The starting design was a 64-residue minibinder with two helices joined by a short loop, and the predictions gave it no reliable position on its target, an ADP-ribose pyrophosphatase from Eubacteriaceae. All structures and effects described here were computed, and none came from experiment.

Target sequence: MKFFEKTIASKEIYNGRILNLKVDEVELPDGGTSFRELVDHKQGVGILPVRSNRIIFVRQFRKAIEKVILEIPAGLVEVGEDPKEAAVRELQEEIGLKPLDLHFLGEMWPSPGFTNEVTTLFMASQFVIEPRKQDDDEFIEIVEMPIRTVRALYLKGKFSDAKTACVLGRFFSLM

Starting binder sequence: MKIKFTLEELKKLDDKLIDAAEVPFDAMQDDLSDEDFKEVQKFMRKLHKIEDKLYEMMDEKEKQ

Each step made substitutions in the running best, initially the starting design, and was judged against it. Residues belong to the binder unless marked as the target's.

## Step 1: L32→Q/Y55→M

Loop residue L32 became a polar glutamine, and Y55 in helix 2 traded its ring for a flexible methionine. Neither had assignable contacts. The predicted outcome for engagement of the target was essentially no change. The binder's position remained uncertain, and the starting design was kept.

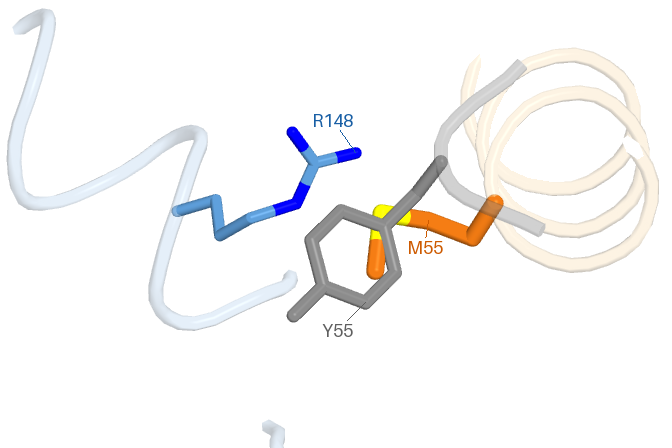
Y55→M is shown with target R148, with the old side chain in gray, the new one in orange and the target in blue. In every panel, a dashed line is a polar contact in that particular model; a bond that most other predictions lack is treated as absent in the text.

## Step 2: E22→Q/M44→Y

E22 in helix 1 lost its charge, and M44 in helix 2 became a bulky aromatic, both at sites with no established partners. This variant was predicted to bind the target more loosely and was dropped. Without a dependable pose, contacts could not explain the loss.

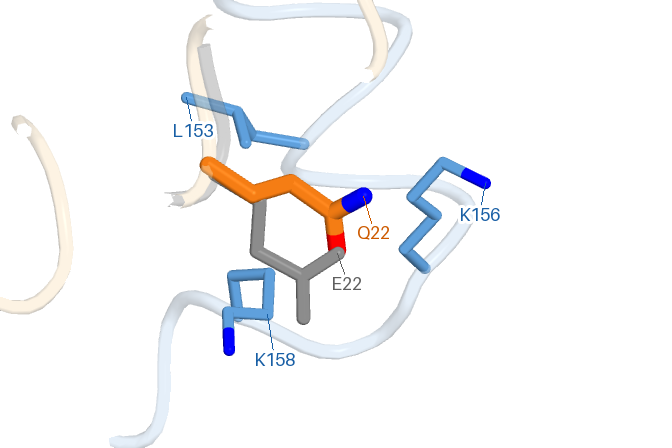
E22→Q is shown with target L153, K156 and K158.

## Step 3: Q29→E/L32→F

Q29, at the end of helix 1, became acidic, and L32 became aromatic. What either had touched was unknown. In the presence of this pair, modelled binding appeared diminished. The variant had no settled position from which to infer a reason, and it was discarded.

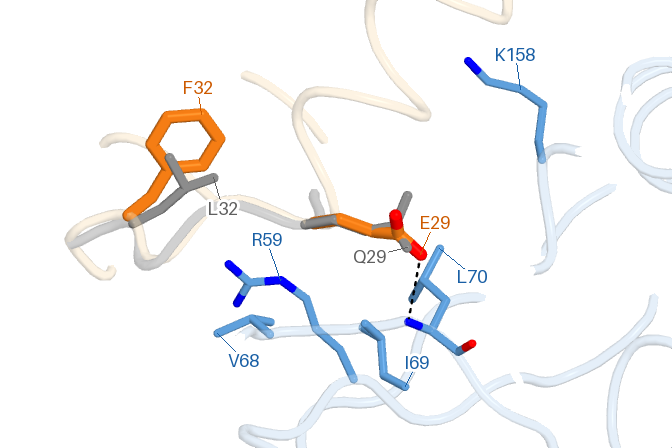
Q29→E/L32→F is shown with target R59, V68, I69, L70 and K158.

## Step 4: E22→L/E51→K

Two glutamates with undefined contacts were replaced, E22 by a hydrophobic leucine and E51, in helix 2, by an oppositely charged lysine. The computed outcome for engagement was a loss. The pose was still unresolved, leaving the cause open, and neither substitution was kept.

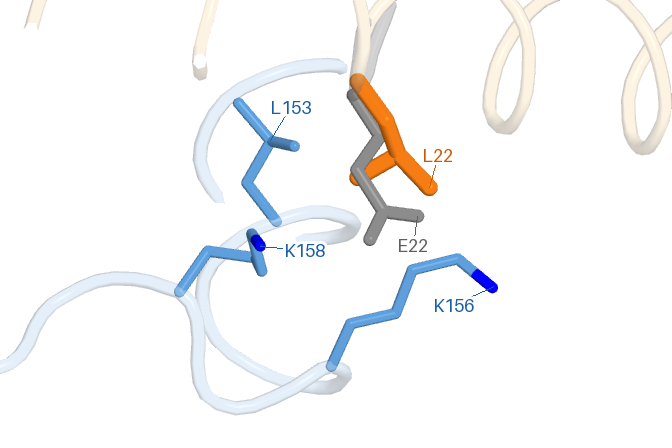
E22→L is shown with target L153, K156 and K158.

## Step 5: F37→H/D52→W

In helix 2, F37 became a smaller, more polar histidine, and acidic D52 became a large tryptophan. Neither had identifiable partners. The resulting binder was predicted to hold the target more loosely and was set aside. It too could not be placed well enough to say why.

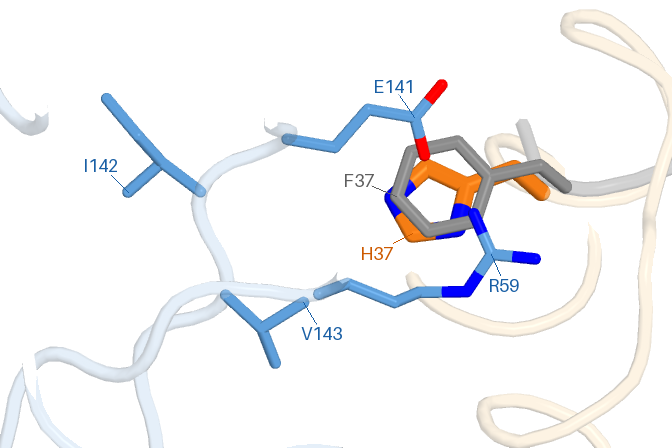
F37→H is shown with target R59, E141, I142 and V143.

## Step 6: L32→I/F37→I

Isoleucine, hydrophobic but branched close to the backbone, replaced both L32 and F37, whose contacts were undetermined. With these substitutions, predicted binding appeared diminished. No trustworthy interface emerged to account for this, and the starting design remained the running best.

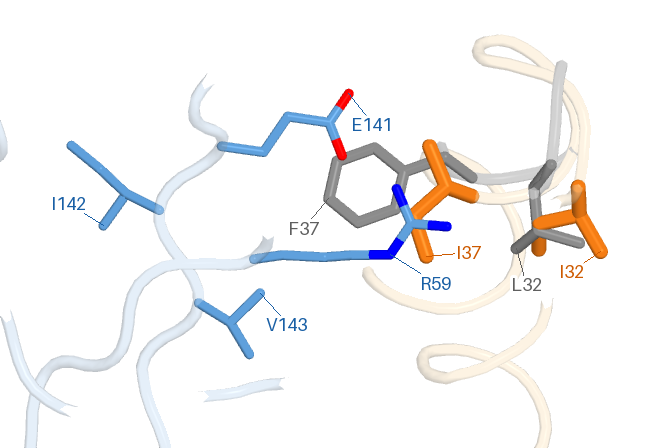
L32→I/F37→I is shown with target R59, E141, I142 and V143.

## Step 7: D14→S/Y55→S

Small, polar serines replaced D14 in helix 1 and Y55 in helix 2, neither of which had a defined partner. The predicted outcome for engagement was no appreciable change, and the pair was not adopted. With the binder still unplaced, this said little about either position.

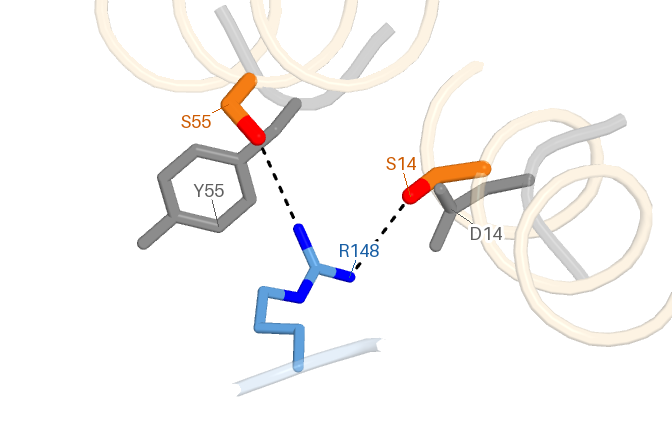
D14→S/Y55→S is shown with target R148.

## Step 8: M44→N/H48→N

M44 and H48, one turn apart in helix 2 and without assignable contacts, both became asparagine. This variant was predicted to bind the target far more tightly and became the running best.

The binder now had a defined pose. N44 and N48 each hydrogen-bonded to the backbone of target E144, and N48 also rested against target P146. An asparagine amide can both donate and accept hydrogen bonds, so the pair probably anchored the helix along exposed backbone of this target strand. Their separate contributions were not tested.

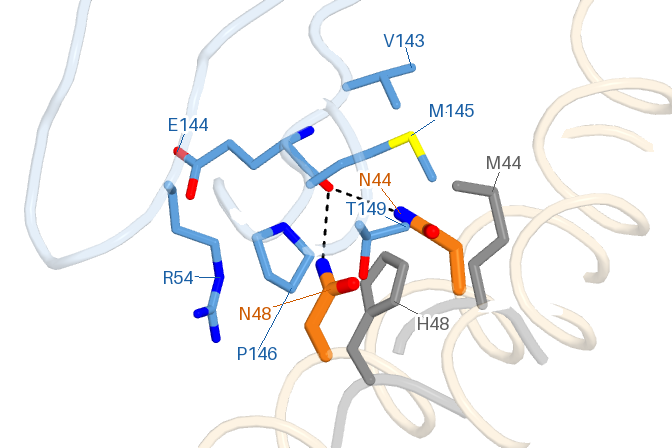
M44→N/H48→N is shown with target R54, V143, E144, M145, P146 and T149.

## Step 9: Q29→V/D52→K

Valine replaced Q29, which lay against target I69 and L70 and hydrogen-bonded to the latter's backbone. Lysine replaced D52, which formed a salt bridge with target R54. In the presence of this pair, modelled binding appeared greatly diminished, and it was rejected.

The defined pose disappeared. Valine cannot make a side-chain hydrogen bond, and lysine would bring positive charge toward an arginine, so either or both could have been responsible.

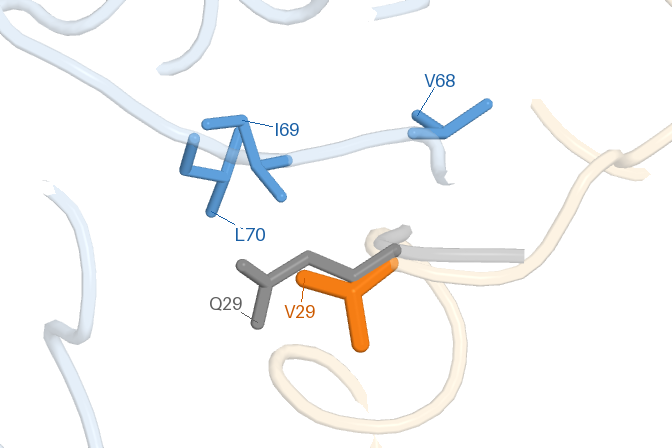
Q29→V is shown with target V68, I69 and L70.

## Step 10: Q41→N/E51→L

In helix 2, Q41, hydrogen-bonded to the backbone of target I142, was shortened to asparagine. E51, which touched target P146 and formed a salt bridge with target R148, became leucine. The predicted outcome for engagement was an improvement, and both were carried forward.

N41 only grazed target I142 and V143, while L51 leaned on target R148 and hydrogen-bonded to it through its own backbone. Leucine may have suited the aliphatic stem of that arginine, although neither substitution was tested alone.

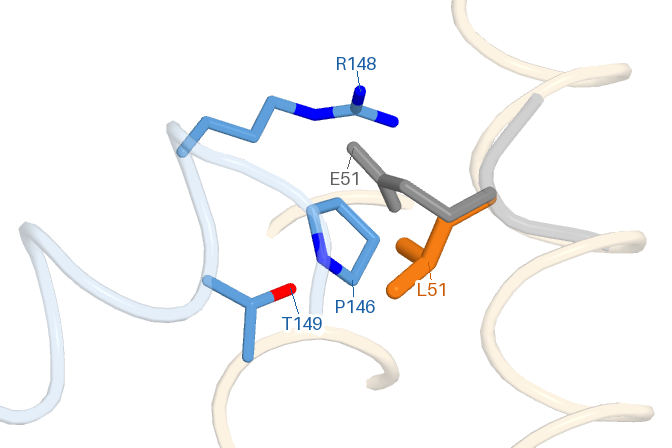
E51→L is shown with target P146, R148 and T149.

## Step 11: P24→L

P24, within helix 1 and without lasting target contact, became leucine. The binder was predicted to hold the target more tightly and became the running best.

L24 made no persistent contact either, but the interface shifted. I18 moved from target R148 to target T149 and A152, and Q29 reached target V68. Target R148 also lost its salt bridge with D14 and its hydrogen bond to the L51 backbone. Proline interrupts helical hydrogen bonding, so removing it plausibly let a more regular helix seat better.

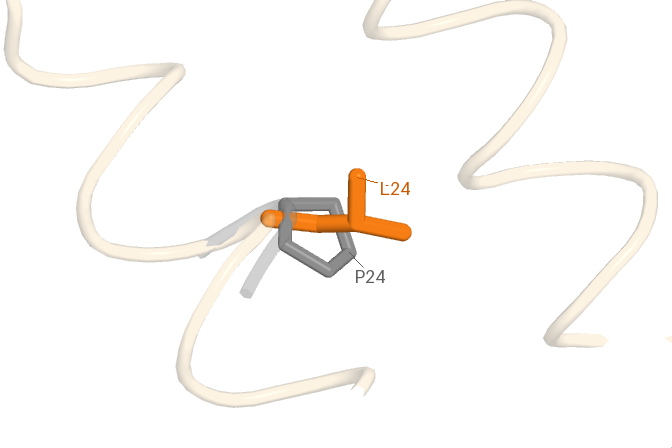
P24→L is shown, with no target residue near enough to be drawn.

## Step 12: D31→A/L54→V

Loop residue D31 became alanine, and L54 in helix 2 became valine. Neither had touched the target consistently. With this pair, computed binding appeared diminished, and it was dropped.

The A31 backbone hydrogen-bonded to target R59 in place of the D30 backbone, and V54 brushed target R148. I18 left target T149, and Q29 left target V68. A rearranged loop may have unsettled helix 1, though valine's poor helix propensity could also have contributed.

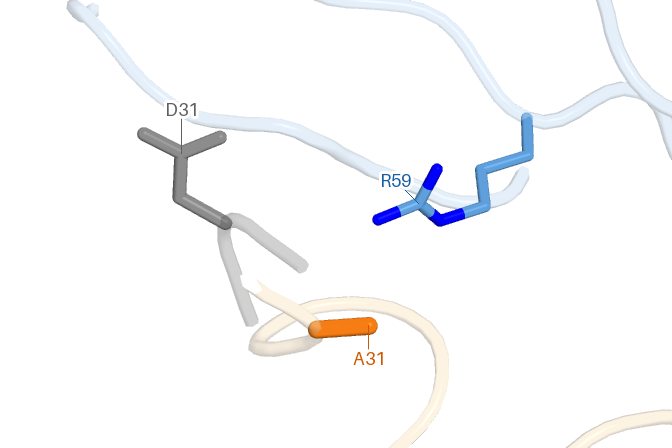
D31→A is shown with target R59, with the old binder laid onto the new pose.

## Step 13: Q29→E

Q29, which lay along target V68, I69 and L70 and hydrogen-bonded to the backbone of the last, became glutamate. The predicted outcome for engagement was no real change, so glutamine stayed.

E29 kept the hydrogen bond but packed only against target I69. Both side chains have similar reach and an accepting oxygen, which was probably what this site required.

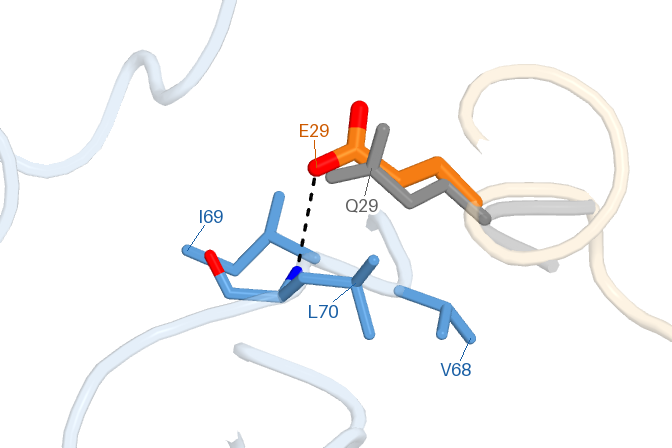
Q29→E is shown with target V68, I69 and L70.

## Step 14: K12→A/M28→L

In helix 1, alanine replaced K12, which had no regular target partner. Leucine replaced M28, whose side chain met target V143 and whose backbone hydrogen-bonded to target R59. The variant was predicted to bind much like the running best and was not adopted.

L28 preserved those interactions, A12 stayed out of the interface, and L32 settled against target R59. Either aliphatic side chain seemed adequate at position 28.

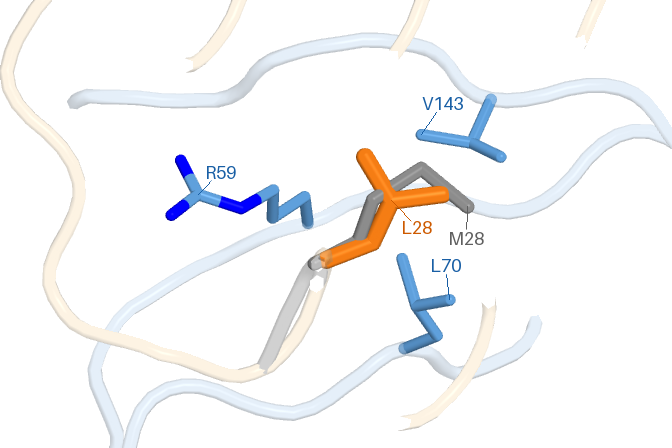
M28→L is shown with target R59, L70 and V143.

## Step 15: K49→V

K49 in helix 2, in only glancing contact with target R54, became valine. In its presence, modelled binding appeared unaffected, and lysine was retained. V49 was equally marginal, suggesting that this position contributed little to the interface.

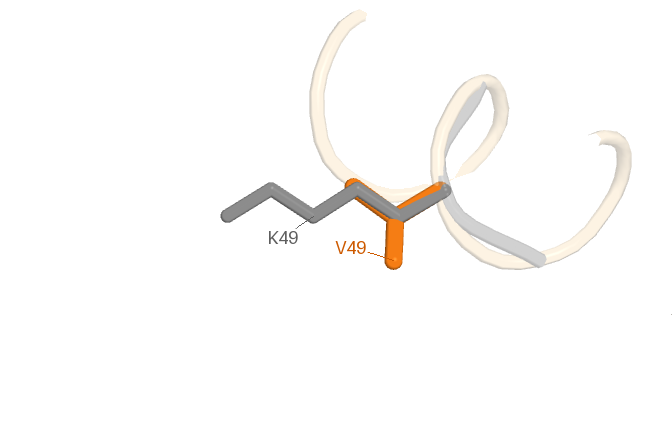
K49→V is shown, with no target residue near enough to be drawn.

## Step 16: F25→Y/N41→G

F25 in helix 1, nestled among target L70, M145, L153, K158 and F159, gained a hydroxyl. N41, by now hydrogen-bonded to the backbone of target I142, became glycine. The predicted outcome for engagement was a large loss, and the pair was rejected.

Y25 kept the same neighbors and added a hydrogen bond to the backbone of target F159. G41 had no lasting contact, and L51 and Y55 lost their hold on target T149. Burying a hydroxyl in a largely hydrophobic pocket may have been costly, and glycine may have loosened helix 2, but the two effects could not be separated.

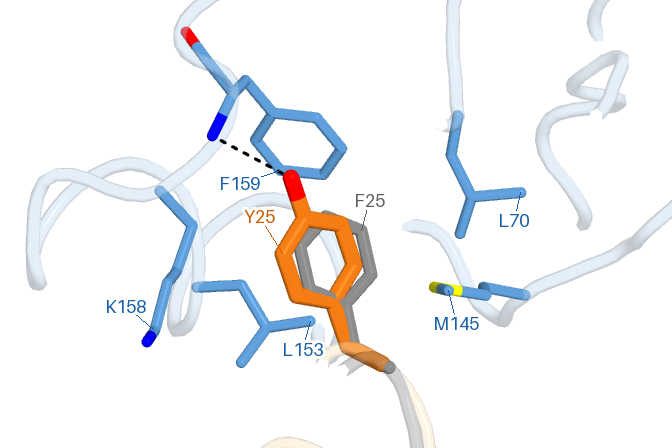
F25→Y is shown with target L70, M145, L153, K158 and F159.

## Step 17: Q29→E/D31→A

Glutamate again replaced Q29 beside target V68, I69 and L70, while D31, lacking a stable target partner, became alanine. This binder was predicted to hold the target more loosely and was discarded.

E29 still touched target I69 and L70 and kept its hydrogen bond, but target R59 again switched from the D30 backbone to that of A31. I18 left target A152, and L51 left target T149. Since Q29→E alone had been neutral, D31→A was the likelier cause, perhaps because aspartate helped shape the loop.

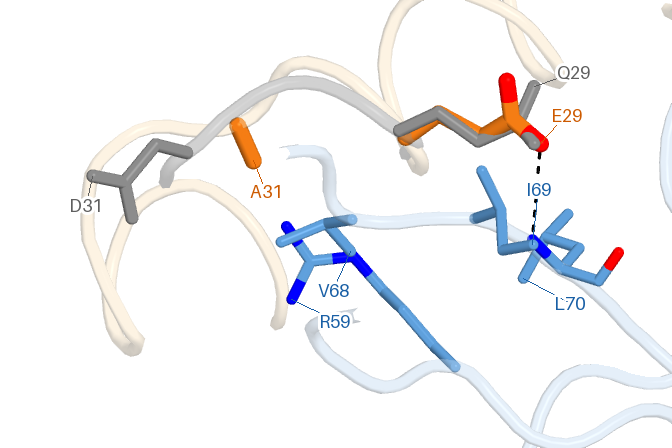
Q29→E/D31→A is shown with target R59, V68, I69 and L70.

## Step 18: Q29→E/L32→G

The same substitution of Q29 was paired with glycine at L32, which had only skimmed target R59. In their presence, predicted binding appeared essentially unaffected, and the running best stood.

E29 behaved as it had alone, and G32 lightly touched target F61 and V68. D30 exchanged its backbone hydrogen bond to target R59 for a salt bridge and gained a backbone-to-backbone hydrogen bond with target V68. D34 moved away from the like charge of target E141. These gains may have offset the cost of a more flexible loop.

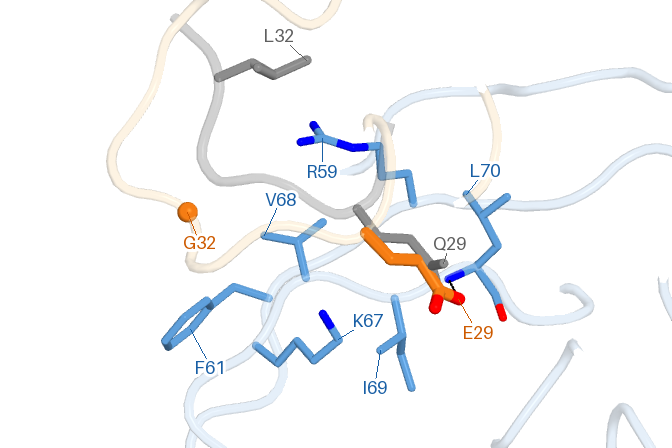
Q29→E/L32→G is shown with target R59, F61, K67, V68, I69 and L70.

## Step 19: Q29→L/D59→W

Leucine replaced Q29, the hydrogen-bond partner of target L70, and tryptophan replaced D59 in helix 2, which formed a salt bridge with target R148. The computed outcome for engagement was a large loss, and neither was kept.

L29 touched only target I69, and W59 found no lasting partner. N41 and Y55 also lost their hydrogen bonds to the target backbone. Removing polar anchors at opposite ends of the interface probably disturbed the whole pose, though each one's share was unknown.

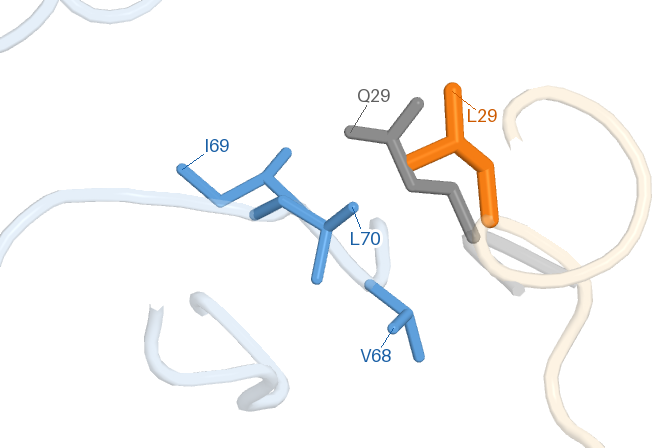
Q29→L is shown with target V68, I69 and L70.

## The resulting design and the target's preferences

The best design overall came from step 11 and carried P24→L/Q41→N/M44→N/H48→N/E51→L. It had a confidently modelled interface and was predicted to bind far better than the start.

Final binder sequence: MKIKFTLEELKKLDDKLIDAAEVLFDAMQDDLSDEDFKEVNKFNRKLNKILDKLYEMMDEKEKQ

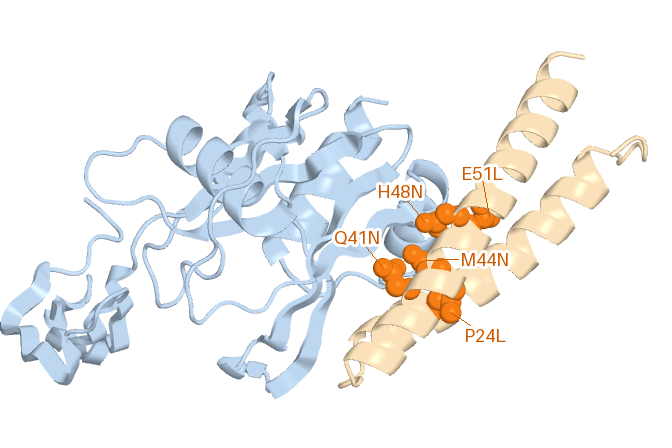
The whole final complex is shown with the target in pale blue, the binder in pale orange and the side chains that differ from the start as orange spheres.

The predictions favored short amides along helix 2, with N41, N44 and N48 hydrogen-bonding to the backbone of target I142 and E144. The asparagines at 44 and 48 together brought the largest predicted gain. Position 29 appeared to need a polar side chain, glutamine or glutamate, to reach the backbone of target L70.

The favored design placed hydrophobic side chains nearby: F25 in the pocket around target M145 and F159, methionine or leucine at 28 and F37 against target V143, and I18 and L51 against target T149, to which Y55 hydrogen-bonded. Acidic residues met the target's basic ones, with D19, E22 and D26 facing target K156 or K158, D52 facing target R54, and D59 facing target R148. Most of these roles were inferred from modelled contacts rather than isolated substitutions.

The predictions also favored leucine over proline at 24 and, apparently, aspartate over alanine at 31, while tolerating the changes tried at 12 and 49. They strongly disfavored a hydrophobic residue at 29 combined with loss of the acid at 52 or 59, and tyrosine at 25 combined with glycine at 41.